# Side-chain edits in a minibinder designed against a response regulator domain

## The starting interface

The starting design was an 81-residue minibinder that rested two of its helices against a response regulatory domain-containing protein from Bdellovibrionales bacterium GWA2_49_15. All structures and outcomes described here came from a prediction model, and real binding may differ.

Target sequence: MAKLLFIDDDPDVHNLYGSFLRRRLHCQNISKYNRNSVTACENGPQAMALLKENPNFDLIVCDYCIPLKNGGDVWKYVRAHNPEIPFVLFTSQSLEELPEFDASFHGAGNVWLKKPAPPEKLLQIINSLLSEKTTSIFMS

Starting binder sequence: MSISARALFELAVEFAPESDVLSLFRVVLGPGFNPETSTERLTEAQARQLGRYVAQLIGVDDPELAERFRRANERFVAEEN

Predicted starting complex, target first:
């Protein structure tokens, strides 16, 4: 079962992308992830608390501009405590504006995707990162 | 070429649940989008972008309906100024 943490303060983003992912991941048989879940989260402190209490998340989707502690702070926490969890930075910010997400971010098998994006593109990235056979992050 | 965001919204809700379409339009156009009051005008590129996203939402459960929407959206965009 794949457990996704989706961090964004915009309820319309959760309704659009979260709903899409719950339906498509459930319908698409990712061989070992037949019963998937998407946990919605609205700010950095909530995300860190969830990760601390529930270390079994398989993938994180995180916006940069979220309240209290931003996506860079969440990334620093993940890098320090759960570095094995793939991290998708899904944000309207351009990557060159976000120095926290340097070559070590990309080299660890993580991905930046600019909002808004086609919902199927987000799904493709998630499926690629959850697959044990393929990591396609360097193939842009 | 100036395309009414409200008119495109009205087309999209014929094919997809209104709440899904509303969330999509707010994500792409901004949280202030209101289909009852919007006077927002879109470029051809923006209207096609919204149409692609709506079609992807529909296509999860109904690929044939998604294709009918894609054709309706293209016709709508081509006929609007």
């Amino acid at each position: 079962m794949a457990k996704l943490l989706f961090i964004d303060d915009d309820p319309d983003v959760h309704n659009l992308y979260g709903s899409f992912l719950r339906r498509r991941l459930h319908c698409q048989n990712i061989s070992k992830y037949n019963r998937n879940s998407v946990t919605a989260c609205e700010n950095g402190p909530q995300a860190m608390a969830l990760l601390k209490e529930n270390p079994n998340f398989d993938l994180i989707v995180c916006d940069y501009c979220i309240p209290l502690k931003n996506g860079g702070d969440v990334w620093k926490y993940v890098r320090a405590h759960n570095p094995e969890i793939p991290f998708v930075l899904f944000t309207s910010q351009s990557l060159e504006e976000l120095p926290e997400f340097d070559a070590s971010f990309h080299g660890a098998g993580n991905v930046w995707l600019k909002k808004p994006a086609p919902p199927e593109k987000l799904l493709q990235i998630i499926n690629s990162l959850l697959s044990e056979k393929t990591t396609s992050i360097f193939m842009s | 070429m100036s395309i009414s965001a409200r008119a495109l919204f009205e087309l999209a809700v014929e094919f997809a649940p209104e709440s899904d379409v509303l969330s999509l339009f707010r994500v792409v156009l901004g949280p202030g989008f209101n289909p009852e009051t919007s006077t927002e005008r879109l470029t051809e590129a923006q209207a096609r972008q919204l149409g692609r996203y709506v079609a992807q939402l529909i296509g999860v459960d109904d690929p044939e309906l998604a294709e009918r929407f894609r054709r309706a959206n293209e016709r709508f965009v081509a006929e609007e100024n």

Binder helix 2 lay along a target helix. Its Ser23 hydrogen-bonded to and packed against the target's Asp12 and Asn15, and its Arg26 also rested on Asp12. The binder's Leu24 met target Leu16, while its Val27 covered target Asp12, Val13 and Leu16.

On binder helix 3, Tyr53 lay across target Ala117, Pro118 and Pro119, and Gln56 packed against target Glu120 and hydrogen-bonded to its backbone. The binder's Leu57 reached target Leu16, its Val60 sat against target Phe20, Arg23 and Arg24, and its Asp61 formed a salt bridge with that same Arg23.

Every edit was made in the binder. Each mutant was built from and compared with the best design at that point, called the parent.

## Helix 3 and the target's proline-rich stretch

Tyr53Arg underperformed the starting design in silico. The tyrosine had packed on target Ala117, Pro118 and Pro119, whereas the arginine mutant could not be placed reliably on the target. Aromatic rings stack well against prolines, and a flexible, charged side chain was probably a poor substitute on this nonpolar patch.

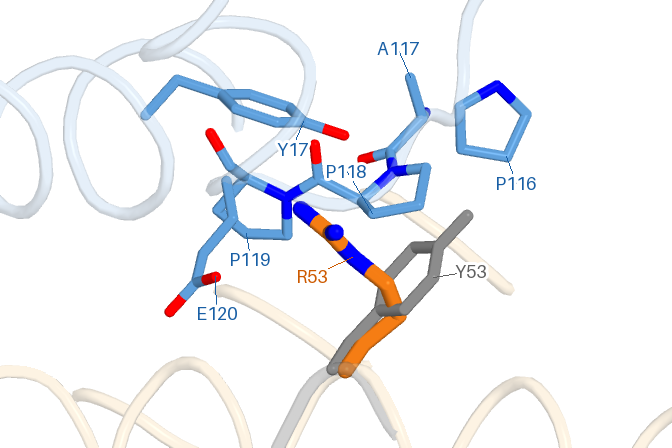
Tyr53Arg overlaid on the parent's pose near target Ala117, Pro118 and Pro119, with the old side chain in gray, the new one in orange and target residues in blue. Here and below, any dashes link polar atoms that lie close in one sampled model; only those that persist from model to model count as bonds in the text.

The Gln56Leu mutant was less likely to bind, by the model, and its position on the target was uncertain. Leucine is close to glutamine in size but has no polar group with which to keep the hydrogen bond to the backbone of target Glu120. Losing that bond may have accounted for the decline.

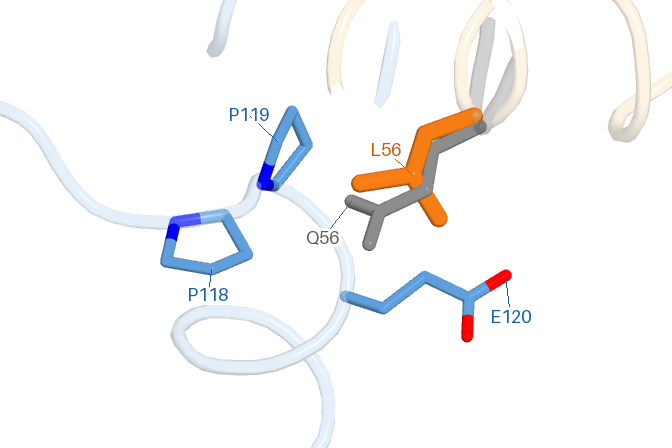
Gln56Leu superimposed on the parent's pose, beside target Pro118, Pro119 and Glu120.

Arg52Glu outperformed the parent in silico by a wide margin. Neither side chain made lasting contact with the target, so direct interactions did not explain the gain. The charge reversal may have altered longer-range electrostatics or the stability of helix 3. This mutant became the parent.

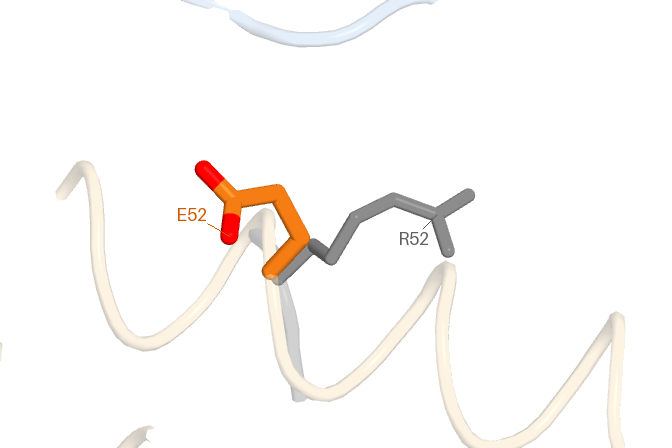
Arg52Glu, with no target residue near enough to be shown.

## Helix 2 around target Asp12 and Leu16

With Ser23Gln, the binder was much less likely to bind, by the model. The serine had fitted against target Asp12 and Asn15 and hydrogen-bonded to both, but no dependable arrangement emerged for the mutant. Glutamine can also form hydrogen bonds, which suggested that its extra length was the difficulty at a spot where the helices approached closely.

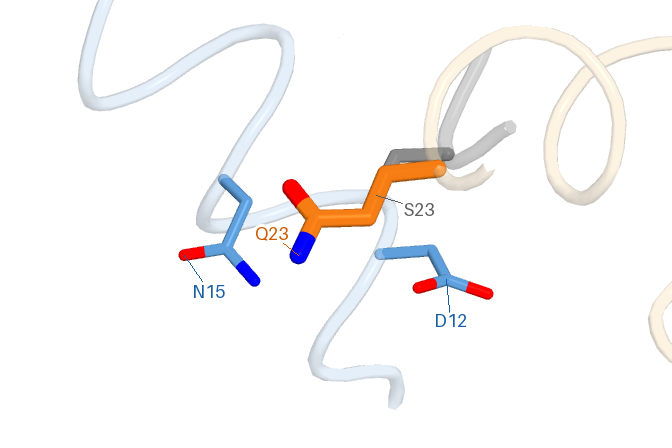
Ser23Gln next to target Asp12 and Asn15.

Arg26Lys performed on a par with the parent in silico and was not adopted. Lysine packed against target Asp12 as arginine had. Both offer a long, positively charged side chain beside an acidic residue, and the site appeared to accept either.

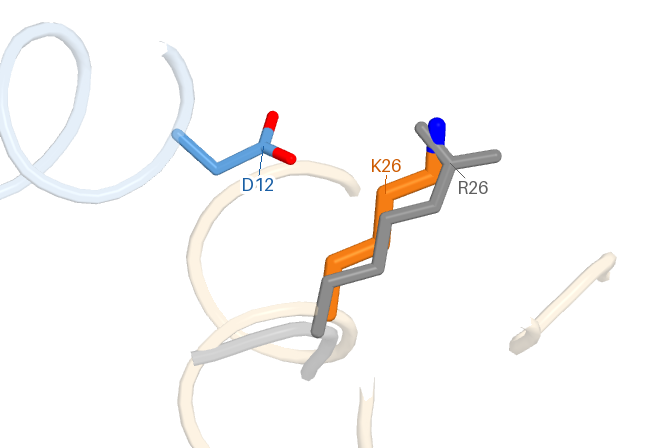
Arg26Lys alongside target Asp12.

Arg26Gln underperformed severely in silico. Where arginine had rested on target Asp12, the shorter, neutral glutamine left the binder without a well-defined placement. Taken with the lysine result, this pointed to a need for positive charge, reach or both, even though the parent's contact was one of packing and not a steady salt bridge.

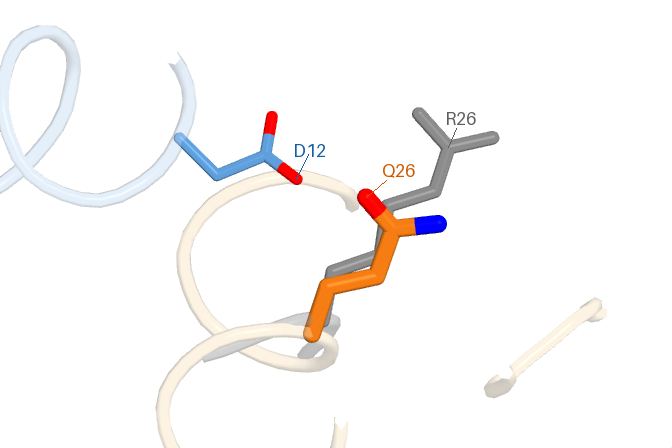
Arg26Gln alongside target Asp12.

The model rated Leu24Tyr far less likely to bind than the parent. The leucine had made a nonpolar contact with target Leu16, and the mutant's contacts could not be established. A larger, rigid ring tipped with a hydroxyl may not have fitted the space that leucine filled.

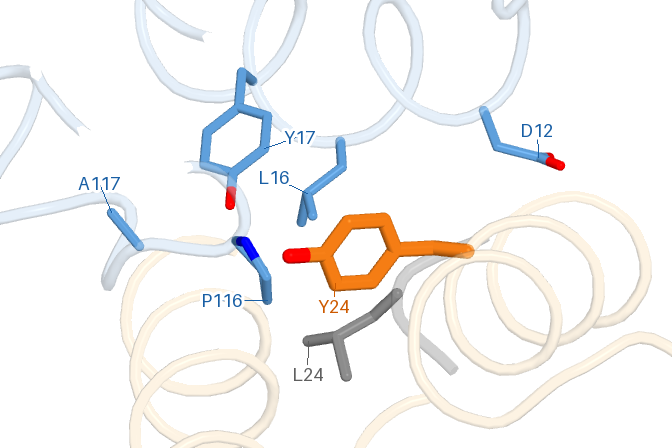
Leu24Tyr overlaid on the parent's pose, among target Asp12, Leu16, Tyr17, Pro116 and Ala117.

## Helices 3 and 4

A mutant combining Leu57Ile and Asn73Phe outperformed the parent in silico. Isoleucine kept the leucine's packing against target Leu16, with the same nonpolar volume branched differently. Position 73, on binder helix 4, had no persistent target contact before or after. A subtly better fit at Leu16 or better packing within the binder could have contributed, but neither edit was tested alone, so the gain could not be assigned. Both were carried forward.

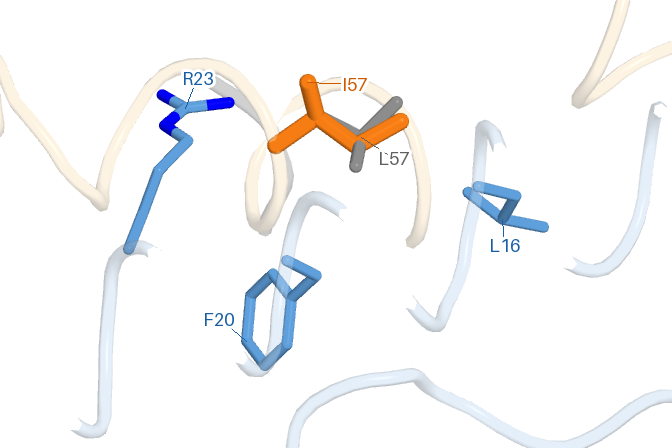
Leu57Ile near target Leu16, Phe20 and Arg23.

Arg71Glu left the binder about as likely to bind, by the model, and was set aside. This helix 4 position did not engage the target with either side chain. The same charge reversal had helped greatly at position 52, so added negative charge did not appear to be beneficial everywhere.

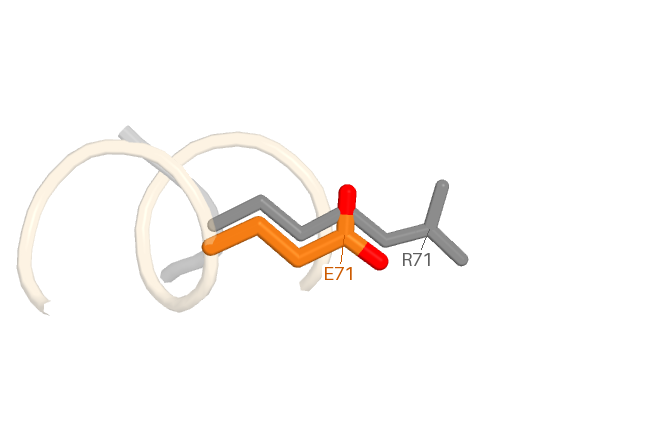
Arg71Glu, with no target residue within drawing distance.

Val54His made the design more likely to bind, by the model. Neither valine nor histidine touched the target consistently. Two contacts that the parent had elsewhere were even lost: a backbone hydrogen bond from binder Ser19 to target Asn15, and the packing of binder Val28 on target Pro116. The contacts thus gave no reason for the improvement, which may have arisen within the binder's own fold. The mutant took over as parent.

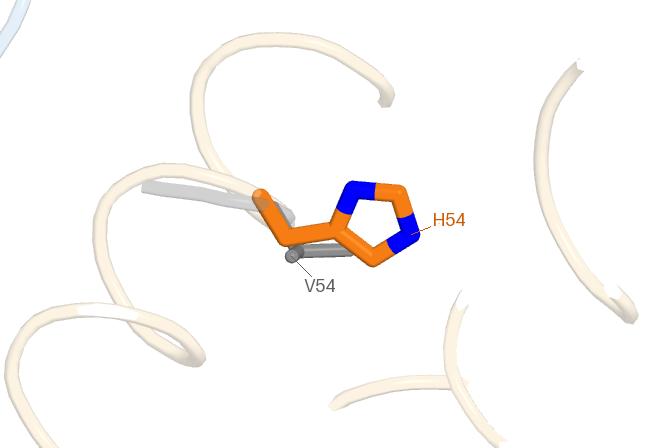
Val54His, with no target residue close enough to appear.

## The target-facing sides of helices 2 and 3

Val27Tyr greatly underperformed the parent in silico. The valine had packed on target Asp12, Val13 and Leu16. Tyrosine gave up Asp12, kept Val13 and Leu16, and extended to target Tyr17, Lys115 and Pro116, hydrogen-bonding to Tyr17. Elsewhere, binder Arg26 gained a salt bridge with target Asp12, and binder Tyr53 gained a hydrogen bond to the backbone of target Ala117. These additions did not explain the decline, although the bulky ring may have forced a less favorable fit. A broader set of contacts was no guarantee of better predicted binding.

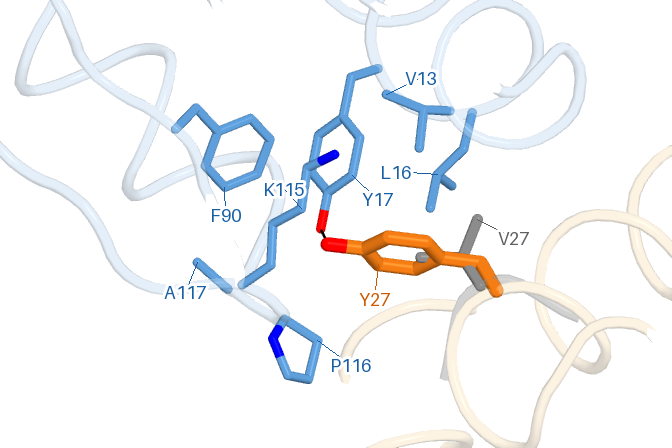
Val27Tyr among target Val13, Leu16, Tyr17, Lys115 and Pro116.

Together, Ser23Lys and Val60Trp gave a mutant that was much less likely to bind, by the model, and that had no trustworthy pose. The serine had hydrogen-bonded to target Asp12 and Asn15, and the valine had nestled against target Phe20, Arg23 and Arg24. Both replacements were much larger, and either could have crowded the interface. The earlier glutamine result made position 23 a plausible cause, leaving the effect of tryptophan at position 60 unresolved.

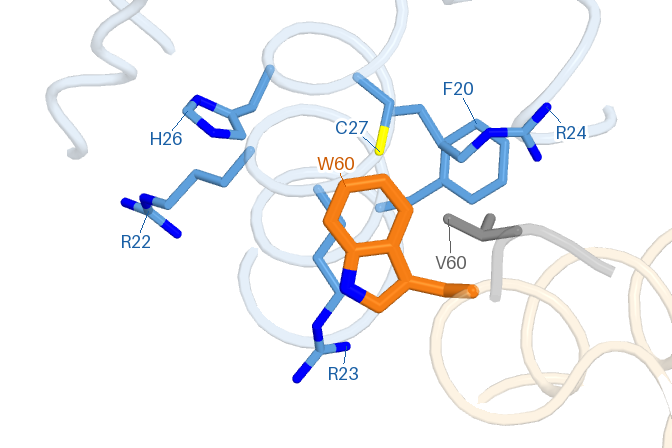
Val60Trp beside target Phe20, Arg22, Arg23 and Arg24.

Gln56His underperformed by a large margin in silico. Glutamine had both packed on target Glu120 and bonded to its backbone, while histidine held no stable contact with the target at all. Polarity alone was apparently insufficient, perhaps because the shorter, rigid imidazole could not put its polar atoms in the same place.

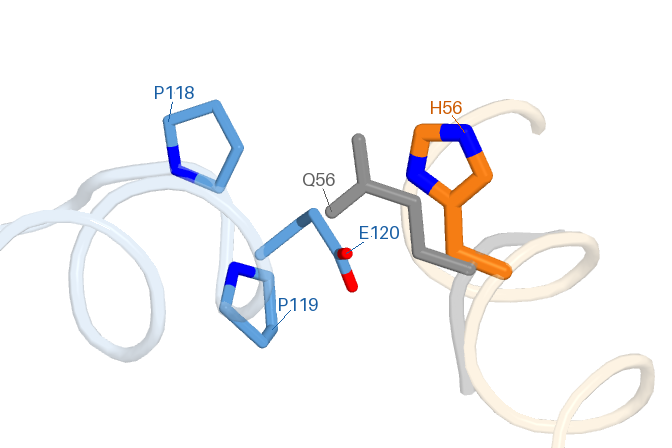
Gln56His near target Pro118, Pro119 and Glu120.

Gln56Glu, by the model, was roughly as likely to bind as the parent, which kept its glutamine. Glutamate preserved both the packing on target Glu120 and the backbone hydrogen bond, despite bringing a negative charge near an acidic residue. Alongside the leucine and histidine mutants, this suggested that the site called for a flexible side chain of glutamine's length with a hydrogen-bonding tip.

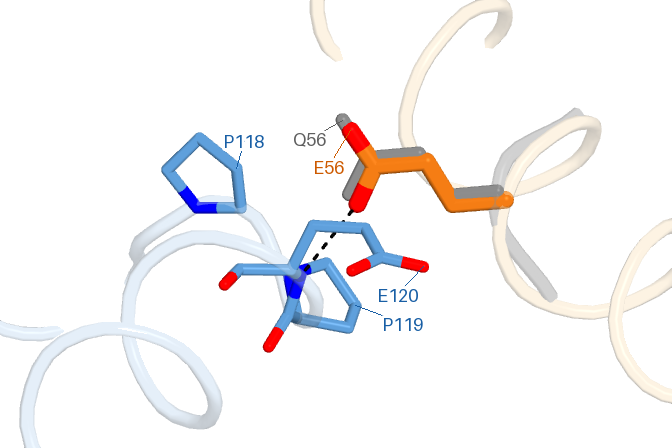
Gln56Glu near target Pro118, Pro119 and Glu120.

The pairing of Val27Ala with Gln56Phe fell far below the parent in silico, and the model found no convincing way to seat it. Alanine offered less surface than valine to cover target Asp12, Val13 and Leu16, and phenylalanine had no side-chain group to bond with the backbone of target Glu120. The latter change resembled the other unfavorable edits at position 56, but the two effects could not be separated.

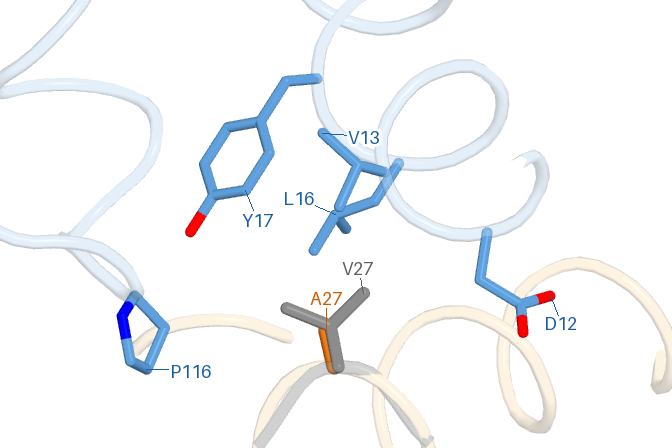
Val27Ala superimposed on the parent's pose, facing target Asp12, Val13, Leu16 and Pro116.

Gln49Met neither outperformed nor underperformed appreciably in silico, and it was not retained. Glutamine and methionine each only grazed target Pro116. At the rim of the interface, a more hydrophobic side chain probably buried too little surface to matter.

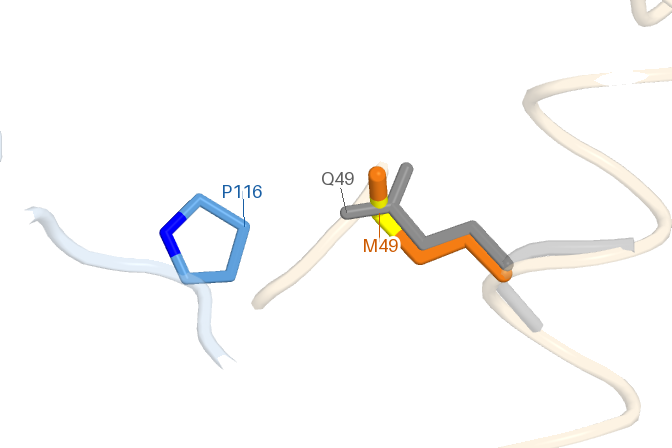
Gln49Met next to target Pro116.

Introducing Ser23Tyr and Val27Tyr at once made the binder far less likely to bind, by the model, and left its placement unresolved. Two large rings, one helical turn apart, replaced the compact residues that had fitted against target Asp12, Val13, Asn15 and Leu16. Val27Tyr had already been strongly unfavorable alone, so the cost of Ser23Tyr was unknown, though the result was consistent with limited room along this face.

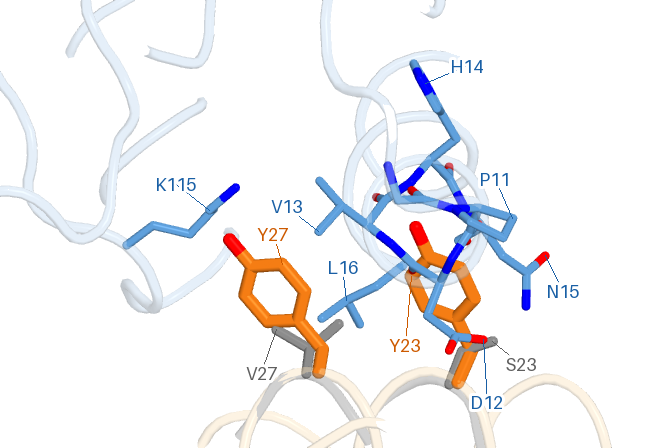
Ser23Tyr and Val27Tyr overlaid on the parent's pose, near target Asp12, Val13, Asn15 and Leu16.

Val28Gly underperformed the parent in silico. The valine had only brushed target Pro116, and glycine made no regular contact. So faint an interaction seemed unlikely to be the whole explanation. Glycine tends to destabilize helices and may have loosened helix 2 right beside binder Val27.

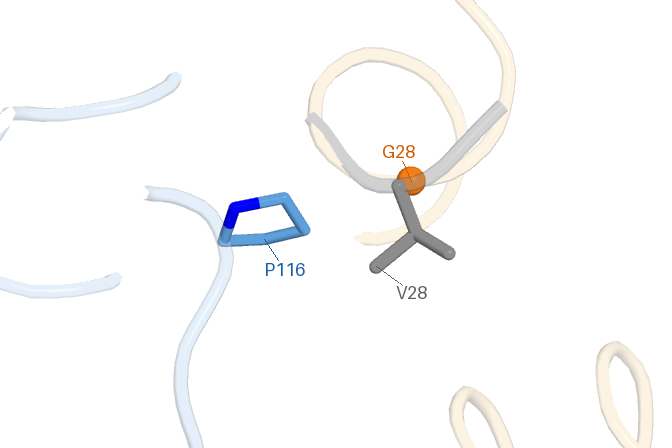
Val28Gly beside target Pro116.

## The interface as a whole

The best design carried Arg52Glu, Val54His, Leu57Ile and Asn73Phe, and it far outperformed the starting design in silico.

Final binder sequence: MSISARALFELAVEFAPESDVLSLFRVVLGPGFNPETSTERLTEAQARQLGEYHAQIIGVDDPELAERFRRAFERFVAEEN

Its interface was predicted with confidence and retained the contacts described at the outset. Binder Ile57 packed on target Leu16 and also made a backbone hydrogen bond to target Arg23. Of the four edited positions, only this one was in steady contact with the target.

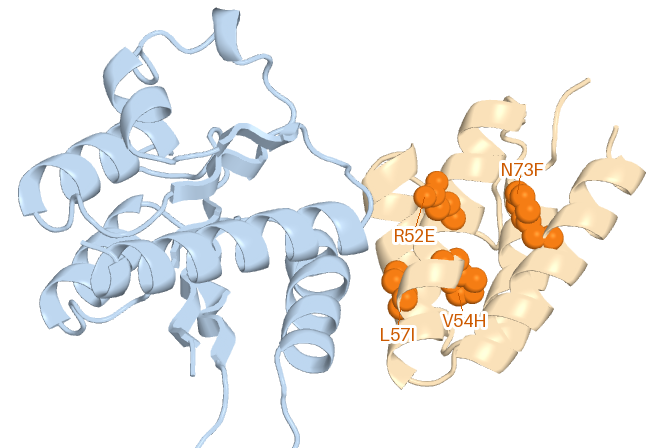
The final complex, with the target in pale blue, the binder in pale orange and side chains that differ from the starting design as orange spheres.

On binder helix 2, the predictions favored a small hydrogen-bonding residue at position 23 for target Asp12 and Asn15, and arginine or lysine at position 26 beside Asp12. They favored aliphatic side chains around target Leu16: leucine at 24, valine at 27 and isoleucine or leucine at 57. On helix 3, they favored an aromatic ring at 53 over the target's prolines, and glutamine or glutamate at 56 for the backbone of target Glu120. Binder Val60 and Asp61 completed the interface around target Phe20, Arg23 and Arg24, although Val60 was never changed alone and Asp61 was never changed.

The model disfavored added bulk at binder positions 23, 24 and 27, a neutral glutamine at 26, glycine at 28, arginine at 53, and nonpolar or ring-shaped side chains at 56. Overall, the predictions favored preserving the close-fitting contact surface and seeking gains at nearby positions, such as 52 and 54, that made no steady contact with the target.